# A nanobody against a Micromonosporaceae acyl carrier protein

The starting design was a nanobody (VHH) that met its target, an acyl carrier protein from Micromonosporaceae, with all three CDR loops. Every structure here was computed, and every effect on binding is a prediction model's judgment of the interface, not a measurement.

Target sequence: MNRPDVTAYLQRVITERLGRPVGMGDTLLDQTGFDSLAIVAVIDRVETDLGLEMDPDLLVPETFTDLGTLTEAVCRSDSRGTT

Starting nanobody: QVQLVETGGGLVQAGGSLRLSCATSGFSIFLYAPGWYRQAPGKERELVASIIHGRPPEYADSVKGRFTISRDNAKNTISLEMNSLKPDDTAVYYCNIQNLRRPGENNWGQGTQVTVSS

The two are predicted to dock like this:
């Protein structure tokens, strides 16, 4: 998947998880309900749906700043060649 | 390597206060569930307090209103403020970090002795 497709996918997953829309300008960690348990669930869904393993070094608060930073982390993890 | 370093234990009079600290290194505690456990002589280890980022802390009934757990994700530290201490609080206190992505994966500190004299 290219970056726009990954971003759109992440936006849908997080929107479904929170029960309300999130946009490119939103700080994800400020969103009510986006706690560590929700984040773990999102990561699990991403890994399952995209067939990848998130780089453990990227599982830090900075990665979850906004949809852009999260998209970058997913794309970096996807390029490692993990099936 | 994950390392947990506990500090702040000691001897204190009943009614006194202590602050325990647990410094972590080698990883971010962001997607972990930090907690404090204690074990008194002849008793099983029990949960005292735990906290998950973005959720209210949980406490054992015996410490509610007296103990406060907090976390600082930027400093990778977990603290337990203990007020109105009682002799029954005497125990070894352990820091524990549970991996939320792998719940069977736990990391334990070596423990710090808290002794409350009457």
């Amino acid at each position: 998947m290219n970056r726009p497709d990954v971003t759109a996918y992440l936006q849908r997953v997080i929107t479904e998880r929170l029960g309300r829309p999130v946009g490119m300008g939103d700080t994800l960690l400020d969103q009510t309900g986006f706690d560590s348990l929700a984040i773990v669930a999102v990561i699990d869904r991403v890994e399952t749906d995209l067939g990848l393993e998130m780089d453990p070094d990227l599982l830090v608060p900075e990665t979850f700043t906004d949809l852009g930073t999260l998209t970058e982390a997913v794309c970096r993890s996807d390029s490692r060649g993990t099936t | 390597q994950v390392q947990l370093v506990e500090t702040g234990g000691g001897l204190v009079q009943a009614g006194g206060s202590l602050r325990l600290s647990c410094a972590t290194s080698g990883f971010s505690i962001f997607l972990y569930a930090p907690g404090w456990y204690r074990q008194a002589p002849g008793k099983e280890r029990e949960l005292v307090a735990s906290i998950i980022h973005g959720r209210p802390p949980e406490y054992a009934d015996s410490v509610k209103g007296r103990f406060t757990i907090s976390r600082d994700n930027a400093k990778n530290t977990i603290s337990l403020e203990m007020n109105s201490l009682k002799p029954d609080d005497t125990a070894v206190y352990y820091c524990n970090i549970q991996n939320l992505r792998r719940p069977g994966e736990n990391n334990w500190g070596q423990g710090t002795q808290v002794t409350v004299s009457s």

Numbering runs sequentially along each chain and follows no antibody scheme. Mutations always refer to the binder.

In CDR1, F30 lay against the target's L29, I39, V60, P61 and F64, and its backbone hydrogen-bonded to target S36. Its neighbor L31 touched target S36, I39, V40 and L59. In CDR2, I52 rested on target L37, H53 made a backbone-to-backbone hydrogen bond with target S36, and R55 lay along target D35 and L37. In CDR3, L100 covered target S36 and L37, while R101 crossed target V40 and L59 and formed a salt bridge with target E47.

## L31Y, H53T and R101N

Following L31Y, H53T and R101N, the target was predicted to be bound far more weakly than by the starting design, which remained the running best. The variant had no reliable pose, so its contacts could not be read. Tyrosine may have crowded the hydrophobic patch at target I39, V40 and L59, and asparagine could not replace the salt bridge to target E47. Threonine also put a branch beside the backbone that bonded to target S36. No single mutation could be blamed.

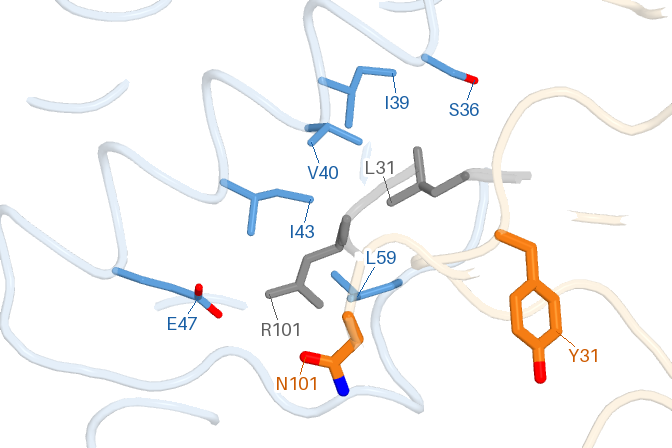
L31Y and R101N are laid onto the earlier pose near target I39, V40, E47 and L59, with old side chains gray, new ones orange and target residues blue. Dashes in these pictures mark polar contacts in a single prediction; some don't hold up in repeat predictions, and the text doesn't count them.

## L31I, H53V and R55D

With L31I, H53V and R55D in place, the binder was predicted to fall far short of the running best, and it found no dependable position on the target. Aspartate at 55 would have faced like charge on target D35. Isoleucine and valine, both branched at the beta carbon, also added bulk near the backbone at two contact positions. Any of these could have contributed.

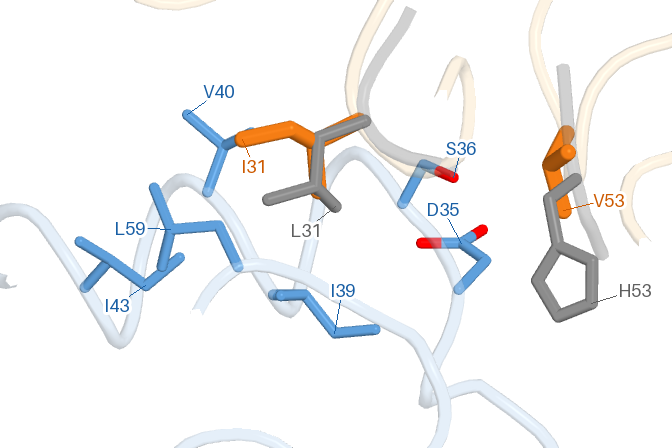
L31I and H53V are shown with target D35, S36, I39, V40 and L59.

## G54R, R55H and R101M

For G54R, R55H and R101M, predicted binding deteriorated sharply relative to the running best, and the pose became uncertain. G54 had only grazed target D35, but glycine can give a turn flexibility that arginine cannot. Histidine shortened the side chain lying along target D35 and L37. Methionine could in principle cover target V40 and L59, but had no charge to offer target E47. These effects could not be separated.

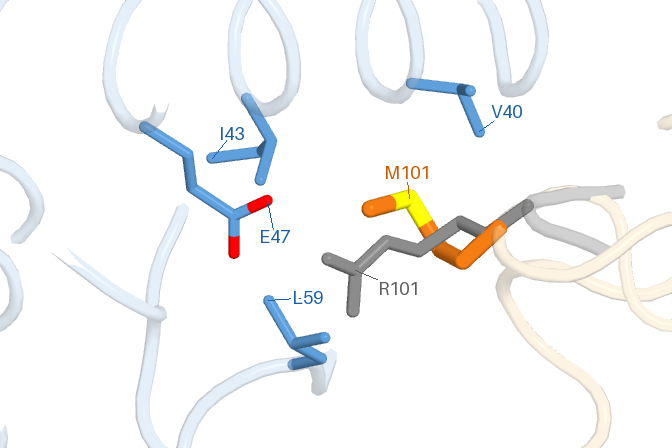
R101M is shown with target V40, I43, E47 and L59.

## L31I

The predicted outcome of L31I alone was a large loss of binding, with no trustworthy pose. Leucine had fitted against target S36, I39, V40 and L59. Isoleucine is the same size and similarly hydrophobic, but branches one carbon closer to the backbone, so this site seemed to depend on shape. The mutation could by itself have accounted for the earlier loss with H53V and R55D.

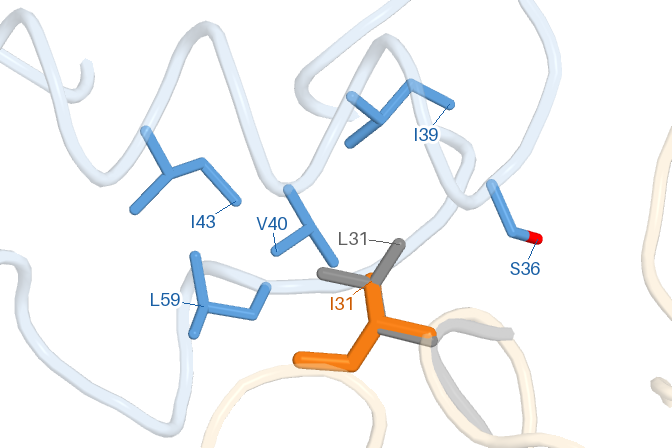
L31I is shown with target S36, I39, V40 and L59.

## F30W

F30W was modeled next and appeared to impair binding, leaving the running best unchanged. Tryptophan kept the backbone bond to target S36 and the contacts with target I39, V60, P61 and F64. It left target L29 and reached target L59, both touching it and hydrogen-bonding to its backbone. The new bond brought no net benefit, perhaps because the larger ring fitted less comfortably.

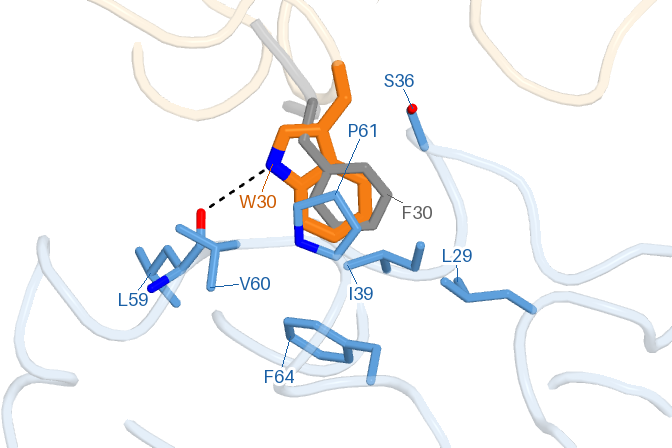
F30W is shown with target L29, I39, L59, V60, P61 and F64.

## R55F

Following R55F, the target was expected to be bound much less well than by the running best, and no convincing pose emerged. Arginine's flexible chain had lain along target D35 and L37. A rigid, flat ring may have been unable to follow that surface.

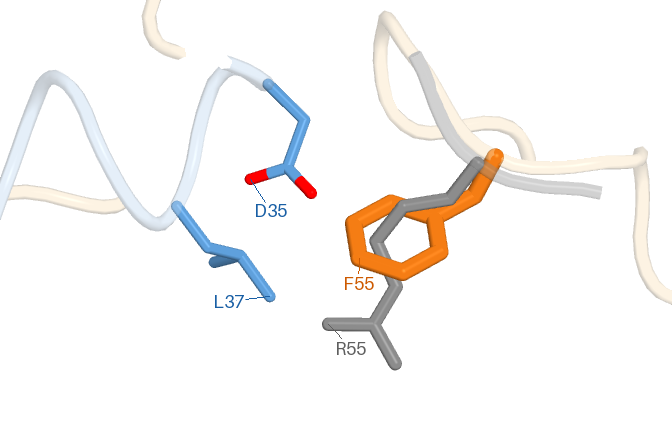
R55F is shown with target D35 and L37.

## A33E

With A33E in place, the binder outperformed the running best in the prediction and took its place. Neither alanine nor glutamate at this CDR1 position touched the target consistently, so the contacts did not explain the gain. An indirect effect on the binder's loops was possible.

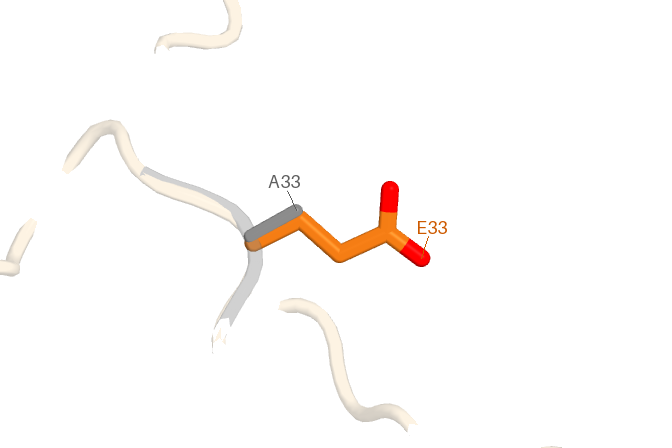
A33E is shown with no target residue close enough to be drawn.

## F30L

For F30L, predicted binding improved over the running best, and the mutation was carried forward with A33E. Leucine kept the backbone bond to target S36 and the contacts with target P61 and F64, but gave up target I39 and V60. Elsewhere, the binder's S28 came to rest on target V60, and its R101 added a salt bridge to target D44. Taken with the tryptophan variant, this suggested that less bulk at 30 let the whole binder settle more favorably.

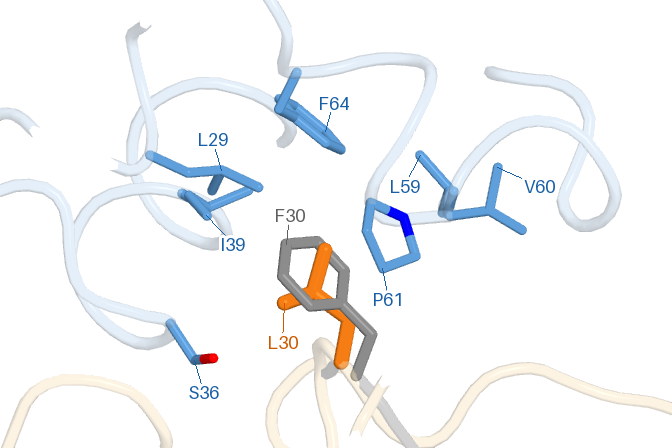
F30L is shown with target S36, I39, V60, P61 and F64.

## N99S

The computed outcome of N99S was no real change in binding, and the running best kept its asparagine. Neither side chain at this CDR3 position made lasting contact with the target. The binder's L30 picked up a contact with target V60, to no evident advantage.

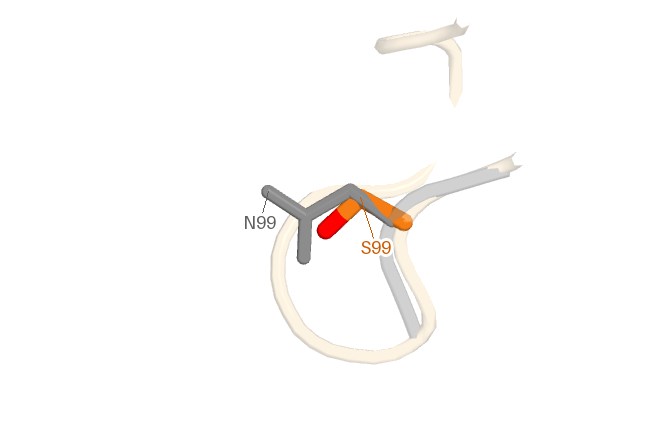
N99S is shown with no target residue near enough to appear.

## I52L, G54P and R101N

Modeled together, I52L, G54P and R101N appeared to impair binding severely, leaving no credible pose. Asparagine could not sustain arginine's salt bridges to target D44 and E47. Proline may have distorted the CDR2 turn, and leucine reshaped the side chain resting on target L37. Every replacement of R101 had accompanied a large predicted loss, though always alongside other mutations.

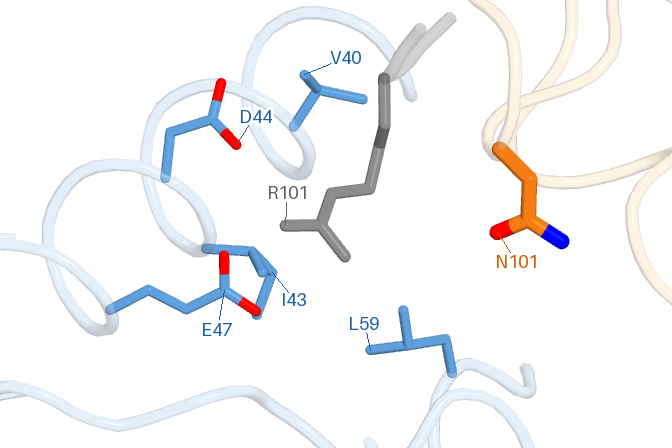
R101N is laid onto the earlier pose near target V40, D44, E47 and L59.

## H53Y, R55L and N99S

Following H53Y, R55L and N99S, the target was predicted to be bound better than by the running best, and all three mutations were kept. Tyrosine preserved the backbone bond with target S36, lay against target D35 and added a hydrogen bond to the backbone of target L29. Leucine at 55 still touched target D35 and L37, although the salt bridge that arginine had by then formed with D35 was gone. S99 stayed clear of the target. Since N99S alone had been neutral, the gain probably came from CDR2, but it could not be divided between 53 and 55.

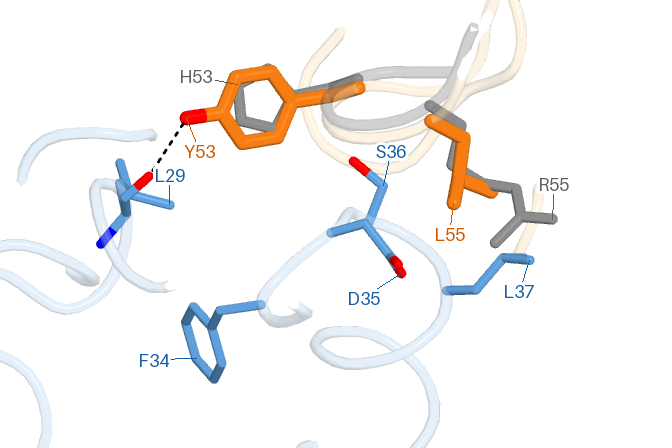
H53Y and R55L are shown with target L29, D35, S36 and L37.

## L30I, I52T and Y53I

With L30I, I52T and Y53I in place, the binder was predicted to underperform the running best by a wide margin, and its placement was unreliable. Isoleucine at 53 had no hydroxyl for the backbone of target L29. Threonine offered less hydrophobic surface to target L37, and isoleucine at 30 changed the shape presented to target P61 and F64. Their separate costs were unknown.

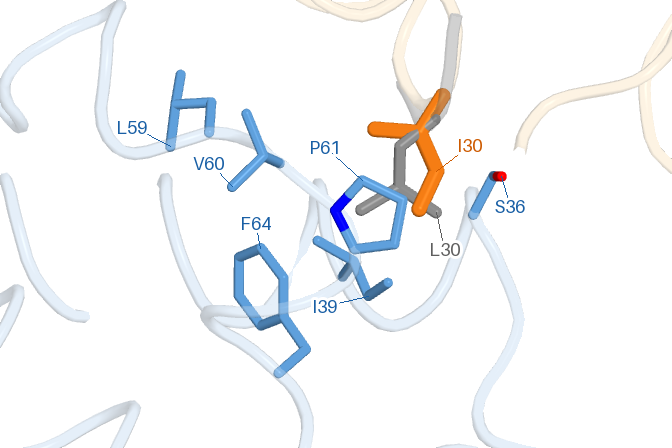
L30I is shown with target S36, V60, P61 and F64.

## S28R

For S28R, predicted binding deteriorated greatly relative to the running best. Arginine touched target V60 as serine had, but the binder's Y53 lost its bond to target L29, and its R101 lost contact with target L59. A long, charged side chain in CDR1 may have shifted the binder enough to disturb the other loops.

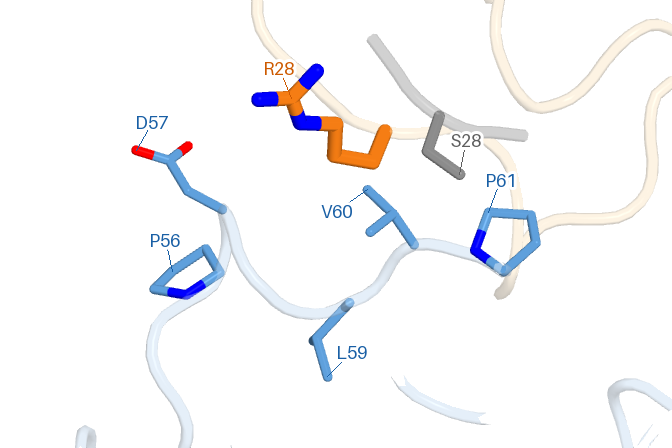
S28R is shown with target D57, L59, V60 and P61.

## I52L, Y53F and L55R

The predicted outcome of I52L, Y53F and L55R was a large loss of binding. L52 still rested on target L37. F53 touched target L29, D35 and I39 and held target S36 through its backbone, but without a hydroxyl it lost the bond to L29. Arginine at 55 formed a salt bridge with target D35 yet no longer reached target L37, and the binder's R101 slipped off target L59. The salt bridge did not rescue the combination, and no one mutation could be singled out.

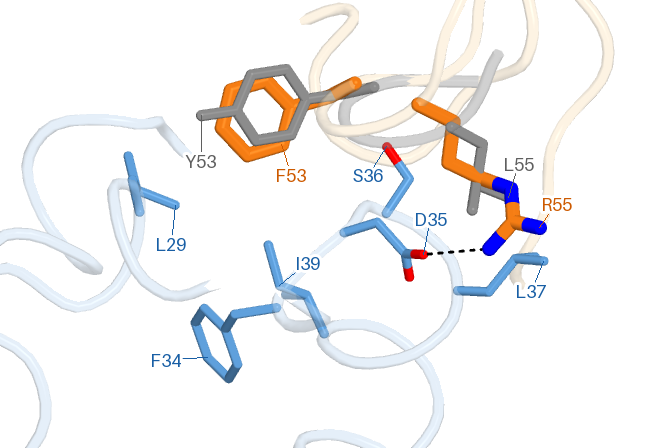
Y53F and L55R are shown with target L29, D35, S36, L37 and I39.

## L55H

In the model, L55H appeared to weaken binding relative to the running best. Histidine touched target D35 and hydrogen-bonded to it, but left target L37. Together with the phenylalanine variant, this suggested that a non-aromatic chain able to cover both target residues suited the position better than a ring.

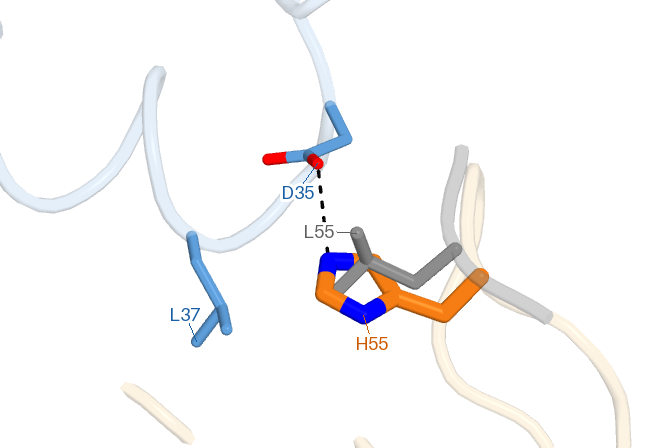
L55H is shown with target D35 and L37.

## Y53L

Following Y53L, the target was expected to be bound less well than by the running best. The backbone bond with target S36 survived, but the contact with target D35 and the bond to target L29 disappeared. The binder's R101 also lost target L59. Leucine probably fell short because it had neither tyrosine's broad ring nor its hydroxyl.

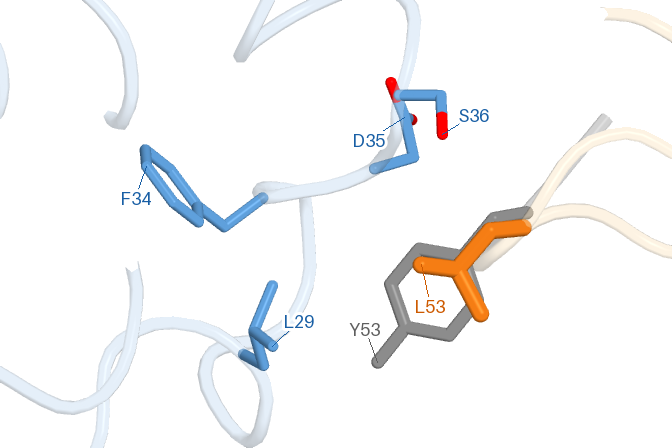
Y53L is shown with target L29, D35 and S36.

## S28T

With S28T in place, the binder underperformed the running best in the prediction. Threonine touched target V60 just as serine had, so the contacts gave no explanation. Since arginine had also done worse, room at this position may have been limited.

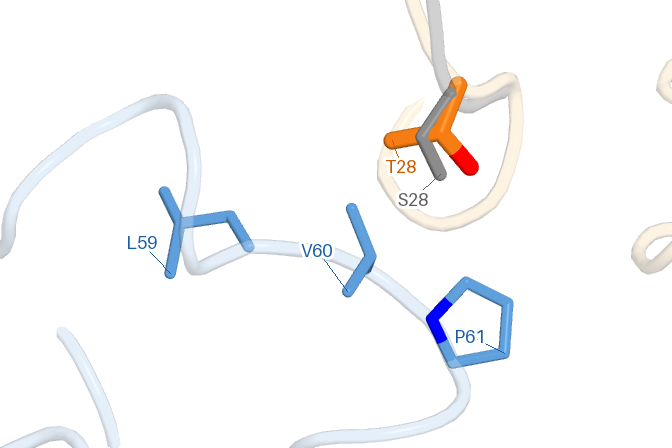
S28T is shown with target L59, V60 and P61.

## The final design

The best design overall carried F30L, A33E, H53Y, R55L and N99S. It was predicted to bind far better than the starting nanobody, and its interface was modeled with confidence.

Final nanobody: QVQLVETGGGLVQAGGSLRLSCATSGFSILLYEPGWYRQAPGKERELVASIIYGLPPEYADSVKGRFTISRDNAKNTISLEMNSLKPDDTAVYYCNIQSLRRPGENNWGQGTQVTVSS

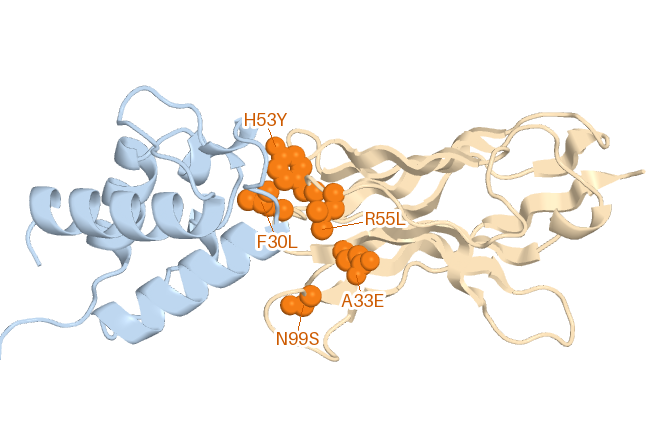
The final complex is shown with the target pale blue, the binder pale orange and the side chains that differ from the start as orange spheres.

## What this target wants from a binder

In CDR1, the predictions favored a small serine at 28 beside target V60, leucine at 30 against target P61 and F64, and leucine at 31 on target I39, V40 and L59. Glutamate at 33 was also favored, for reasons the contacts did not reveal.

In CDR2, they favored tyrosine at 53, with its ring on target D35 and a hydrogen bond to the backbone of target L29, along with leucine at 55 across target D35 and L37. Backbone bonds from binder positions 30 and 53 anchored target S36.

The best-predicted design also kept hydrophobic I52 and L100 on target L37, and the long, positive R101 across target V40 and L59, reaching the acidic D44 and E47. Support for these was less direct, since I52 and R101 were never mutated alone and L100 was never mutated at all.

The predictions disfavored larger side chains at binder position 28, aromatic bulk at 30, isoleucine at 31, leucine at 53 and rings at 55. A new hydrogen bond or salt bridge was no guarantee of a predicted gain, and close fit across all three loops seemed to matter more.